# Side-chain substitutions in a minibinder against a bacterial cupin

The starting design is a helical minibinder of 88 residues with no well-defined way of sitting on its target, a bacterial cupin domain-containing protein. All structures and changes in binding described here are computed, and none has been checked by experiment.

Target: MTGSAKATVFIDNEKVIVTEYRFGVGDNTGWHRHGHDYVVVPLMDGKVKLVTKDGDSIAEMKKGVPYFRSEGVEHDVINANDGEYAFIEIELK

Starting design: SPVKEAAFIIQDIVGDLIEQLSGEVDLMTDEEKKIFDEVKVDYSFDSGYFNKNAEVLSEKQKENVLVSLIFLMVKLLKIQGGIQERNN

Residues belong to the binder unless identified as the target's.

## Step 1: I13→V + L66→F

I13 lies in helix 1 and L66 in helix 3; without a settled pose, neither has assignable contacts. The variant is predicted to bind much more tightly and becomes the current lead.

A defined complex appears. V13 rests against target loop residues G64 and P66, while F66 covers target strand residues I11 and V18. Both pairings are nonpolar and plausibly shield these surfaces from water, but their contributions cannot be separated here.

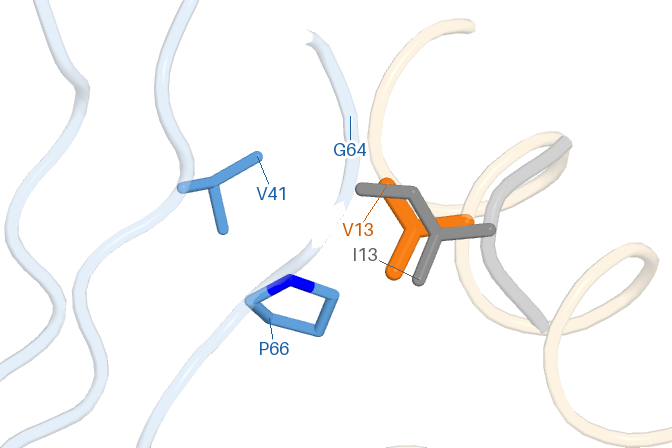
I13→V beside target V41, G64 and P66, with the old side chain gray, the new one orange and target residues blue. The close-ups each come from a single predicted structure, whose polar contacts are dashed; the text goes by what most predictions agree on, which may be fewer bonds.

## Step 2: E5→R + E19→K

Neither of these helix 1 glutamates makes lasting contact with the target. Reversing both charges greatly reduces predicted binding.

The binder no longer docks reliably. Direct contacts offer no explanation, although the added positive charge might disturb electrostatics within the binder or between the proteins.

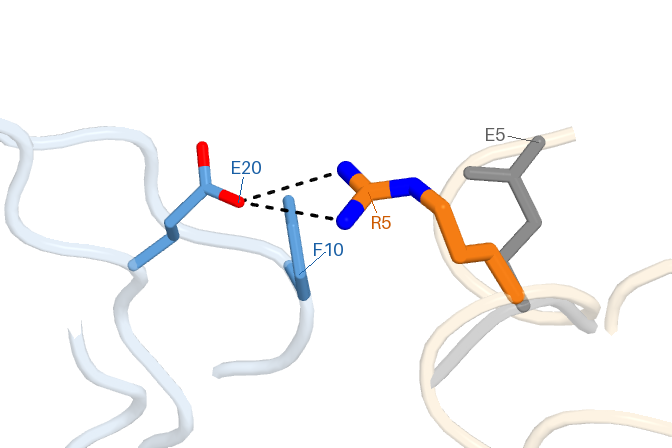
E5→R, shown with target F10 and E20.

## Step 3: F66→Y + I70→P

In helix 3, F66 touches target I11 and V18, and I70 touches target I90. The modelled interaction gets far weaker.

No dependable pose remains. Proline lacks the backbone NH needed for helical hydrogen bonding and may distort the helix, while tyrosine brings a hydroxyl to a nonpolar patch. Either could contribute.

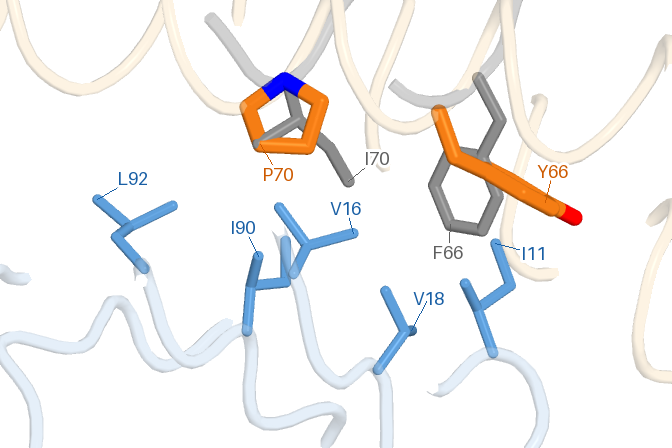
I70→P and F66→Y among target I11, V16, V18, I90 and L92.

## Step 4: F66→W + L77→V

F66 again starts against target I11 and V18; L77, farther along helix 3, meets target V39 and P66. The pair is predicted to be roughly neutral and is not kept.

W66 retains the same partners. V77 leaves target V39 and touches target P66 and Y67, while L17 gains target P66 and K78 gains target F68. These sites seem to allow some variation in hydrophobic size, though opposing effects could be cancelling.

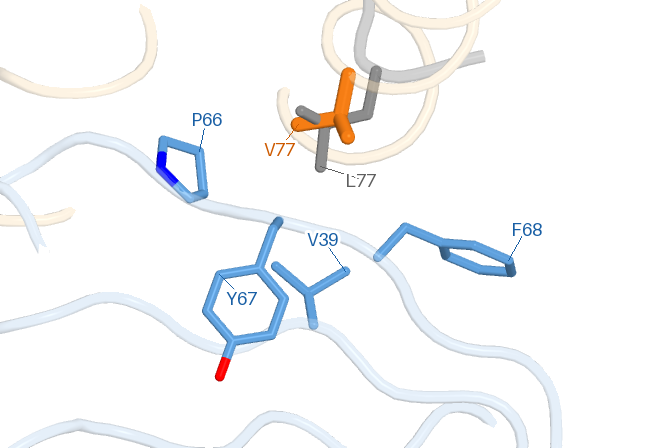
L77→V with target V39, P66, Y67 and F68.

## Step 5: K62→A

K62, in helix 3, has no persistent partner on the target. Predicted binding is probably reduced, and lysine stays.

A62 makes no steady contact either, so the interface contacts do not account for the possible loss.

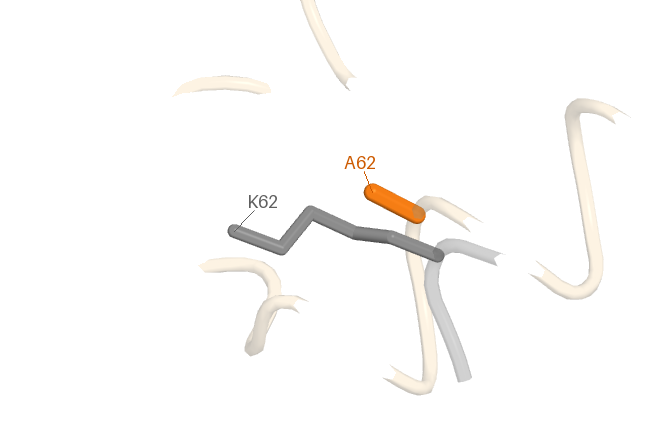
K62→A, with no target residue near enough to draw.

## Step 6: P2→Q + L77→G

P2, at the start of helix 1, lies against target F10, and L77 against target V39 and P66. Together the substitutions are predicted to be strongly deleterious.

The binder's placement becomes uncertain. Glycine removes a hydrophobic side chain and favors helices poorly; glutamine replaces a ring suited to aromatic packing with a flexible polar group. The loss cannot be assigned to one alone.

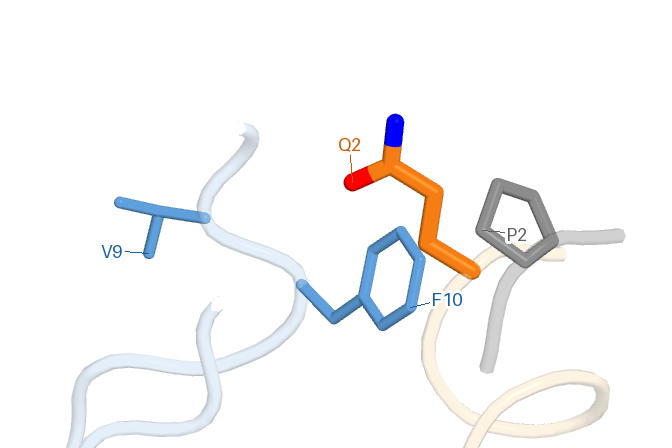
P2→Q near target V9 and F10.

## Step 7: L72→F

L72 belongs to helix 3 and makes no sustained target contact. Phenylalanine here is predicted to strengthen binding greatly, and the variant takes over as the current lead.

F72 has no steady target partner either, leaving the gain unexplained by its contacts. The larger ring may improve packing within the binder and so steady the neighboring interface residues.

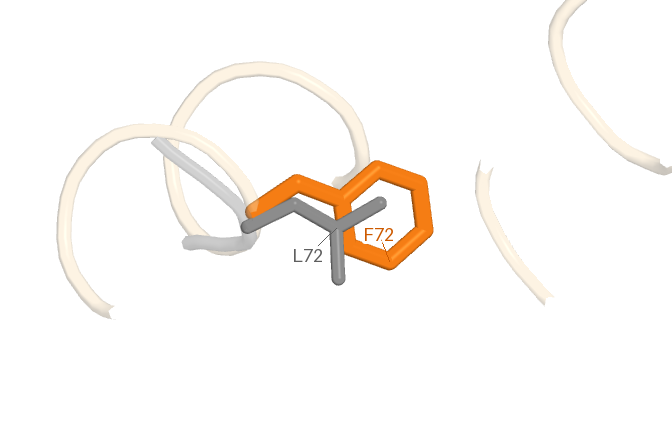
L72→F, with no target residue within drawing distance.

## Step 8: F66→L

This substitution returns position 66, where phenylalanine touches target I11 and V18, to its original residue. Predicted binding is improved, and L66 joins V13 and F72 in the current lead.

Leucine keeps target I11 but gives up target V18, so a wider reach need not mean a better fit. An aromatic ring is dispensable in this background, which suggests, without proving, that V13 drove the gain in step 1.

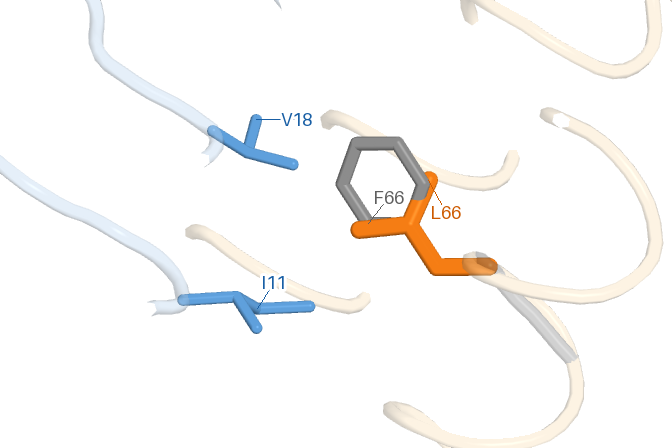
F66→L beside target I11 and V18.

## Step 9: I70→M

In the current lead, I70 sits against target strand residues V16 and I90. The methionine variant is predicted to bind far more weakly.

It finds no reliable docking position. Since both residues are hydrophobic, shape probably matters: compact, branched isoleucine may fill this space in a way that a longer, flexible chain cannot.

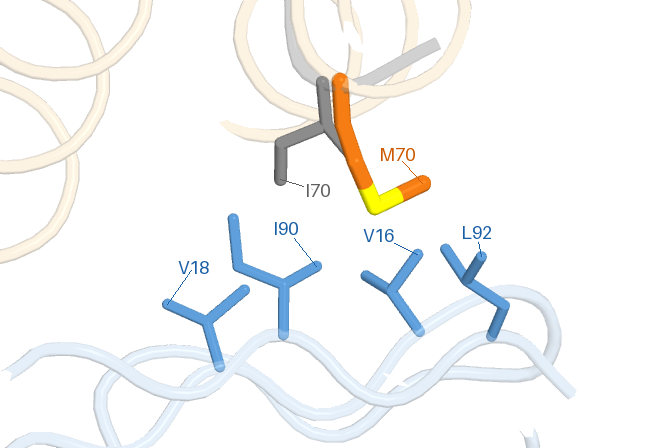
I70→M among target V16, V18, I90 and L92.

## Step 10: I10→A

I10 projects from helix 1 onto target strand residue V41. Shortening it to alanine is predicted to weaken binding sharply.

The defined pose disappears. Alanine suits helices well, so the likelier cause is lost hydrophobic bulk, with a methyl group too short to cover the target's valine.

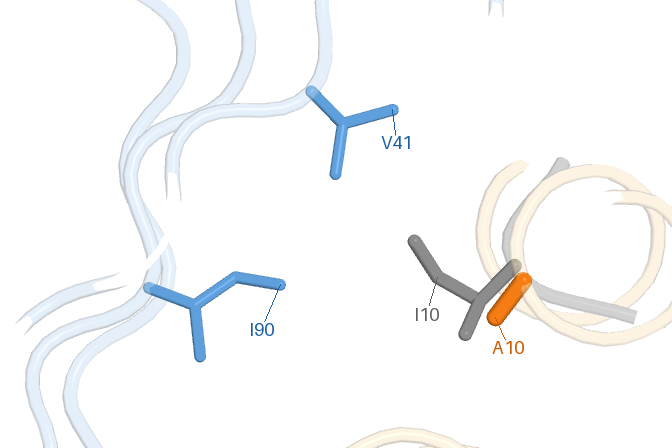
I10→A with target V41 and I90.

## Step 11: V3→E

V3, early in helix 1, contacts target I11. With glutamate in its place, the modelled interaction gets weaker.

E3 loses that contact and only grazes target F10. A carboxylate prefers water to these nonpolar side chains, which probably explains the cost.

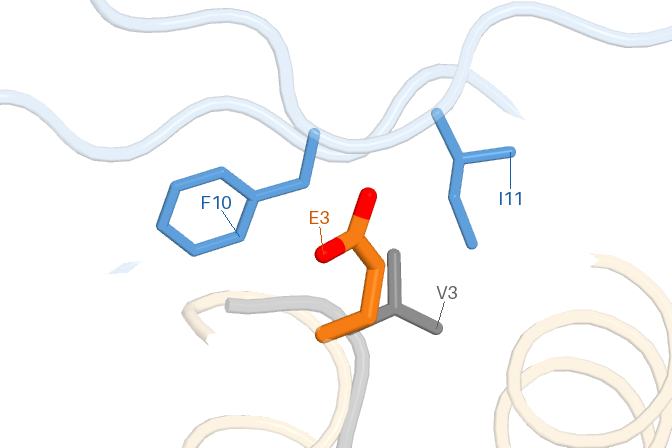
V3→E next to target F10 and I11.

## Step 12: V13→Q

V13 nestles against the target loop at G64 and P66. Glutamine is predicted to be highly deleterious.

The complex has no convincing arrangement. Close packing against glycine and proline may leave little room for a longer side chain, and little to compensate an amide for losing water.

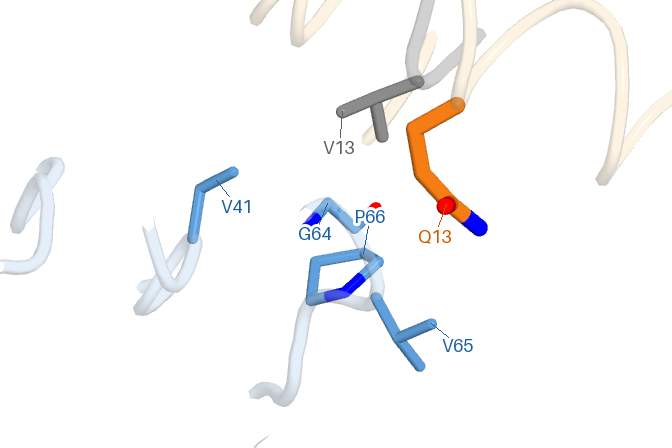
V13→Q with target V41, G64, V65 and P66.

## Step 13: A6→M + V74→I

A6 in helix 1 touches target F10, and V74 in helix 3 touches target L92. Enlarging both leaves predicted binding much reduced.

M6 now also reaches target V18 and I88, and I74 adds target V39. Elsewhere, E63 loses its hydrogen bond to target N13, and F71 loses target L92. The added bulk may prevent helix 3 from seating as before, though neither substitution is tested alone.

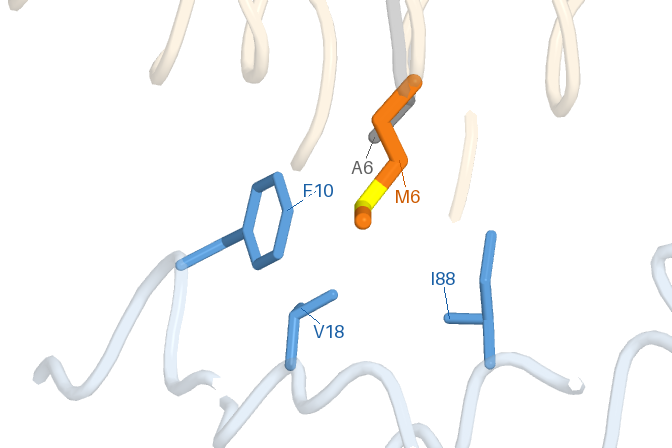
A6→M with target F10, V18 and I88.

## Step 14: P2→L + V13→N

P2 contacts target F10, while V13 contacts target G64 and P66. This variant is predicted to bind much more weakly.

L2 still meets target F10, but N13 merely brushes target G64, V65 and P66. The binder shifts, and M73 loses target V39. As with glutamine, an amide at position 13 seems a poor match for this loop, although L2 may share responsibility.

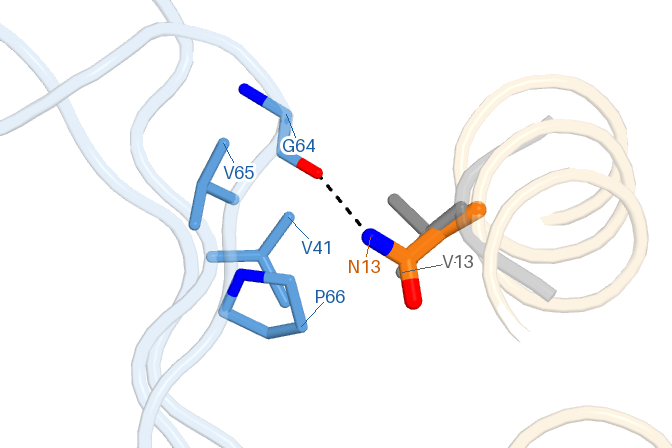
V13→N with target V41, G64, V65 and P66.

## Step 15: F71→Y + L77→Y

F71 in helix 3 lies against target K15, V16 and L92, and L77 against target V39 and P66. With two tyrosines, the modelled interaction gets substantially weaker.

Docking becomes indeterminate. Y71 might bury an unpaired hydroxyl, or Y77 might crowd a site that accepted leucine and valine; the step does not distinguish these possibilities.

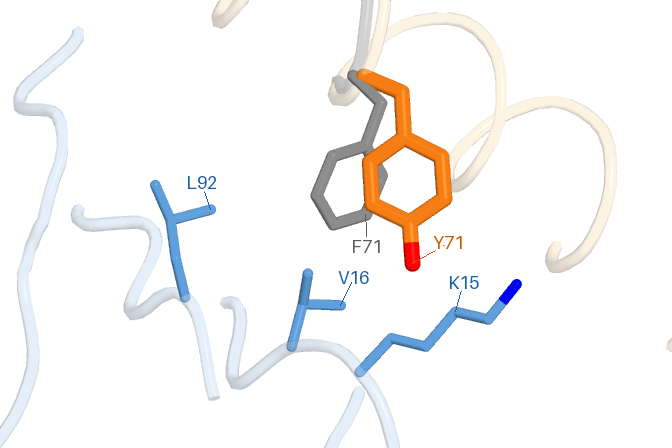
F71→Y, with the variant overlaid on the earlier design's pose, beside target K15, V16 and L92.

## Step 16: V67→M

V67 in helix 3 only lightly touches target N13, K15 and V16. Methionine is predicted to weaken binding severely.

No trustworthy pose survives. The light contact may reflect a narrow gap that accommodates valine but not a longer chain.

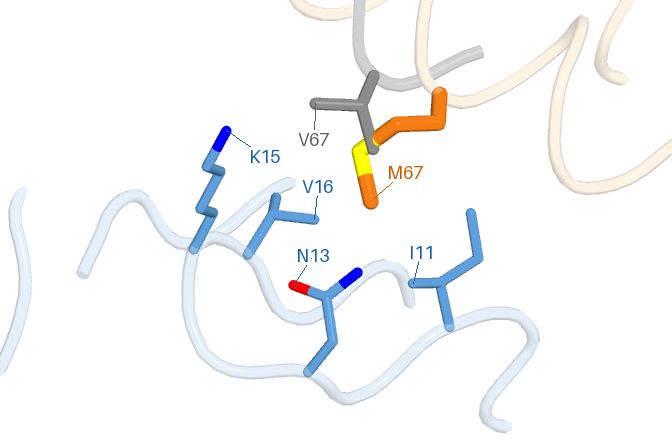
V67→M with target I11, N13, K15 and V16.

## The resulting design

The best design is the lead from step 8, which differs from the start by I13→V + L72→F. It has a confidently modelled interface and is predicted to bind far more tightly than the starting design.

Final design: SPVKEAAFIIQDVVGDLIEQLSGEVDLMTDEEKKIFDEVKVDYSFDSGYFNKNAEVLSEKQKENVLVSLIFFMVKLLKIQGGIQERNN

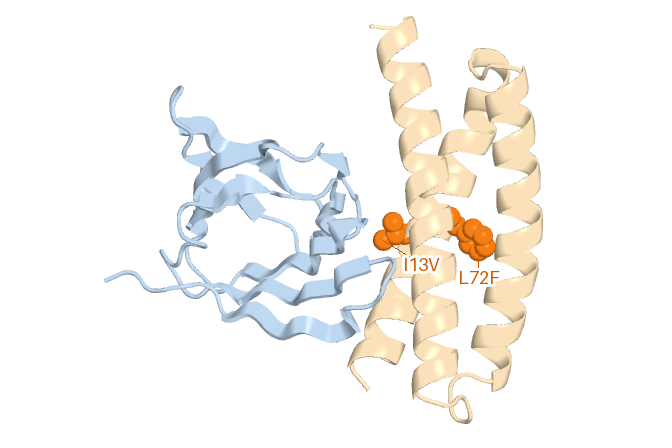
The whole final complex, with the target pale blue, the binder pale orange and the side chains that differ from the start as orange spheres.

## What this target wants from a binder

The predictions favor two helices presenting closely fitted nonpolar side chains to the target's hydrophobic strands and adjoining loops. On helix 1, P2 and A6 meet target F10, V3 meets target I11, and I9 meets target L43. Position 10 favors isoleucine's bulk against target V41, and position 13 a compact valine against target G64 and P66.

On helix 3, leucine is preferred to phenylalanine at 66 against target I11, and isoleucine to methionine at 70 against target V16 and I90. F71 and V74 cover target L92, while M73 and L77 cover target V39 and P66. E63 supplies a hydrogen bond to target N13. The individual importance of several of these, including I9, E63 and M73, is untested. Off the contact surface, phenylalanine is favored at 72.

The predictions argue against charge at 3, alanine at 10, amides at 13 and methionine at 67 or 70. Paired substitutions also counsel caution with proline or glycine in helix 3, tyrosines at the interface, added bulk at 6 and 74, and charge reversal at 5 and 19. Side-chain fit appears to matter more than the number of target residues reached.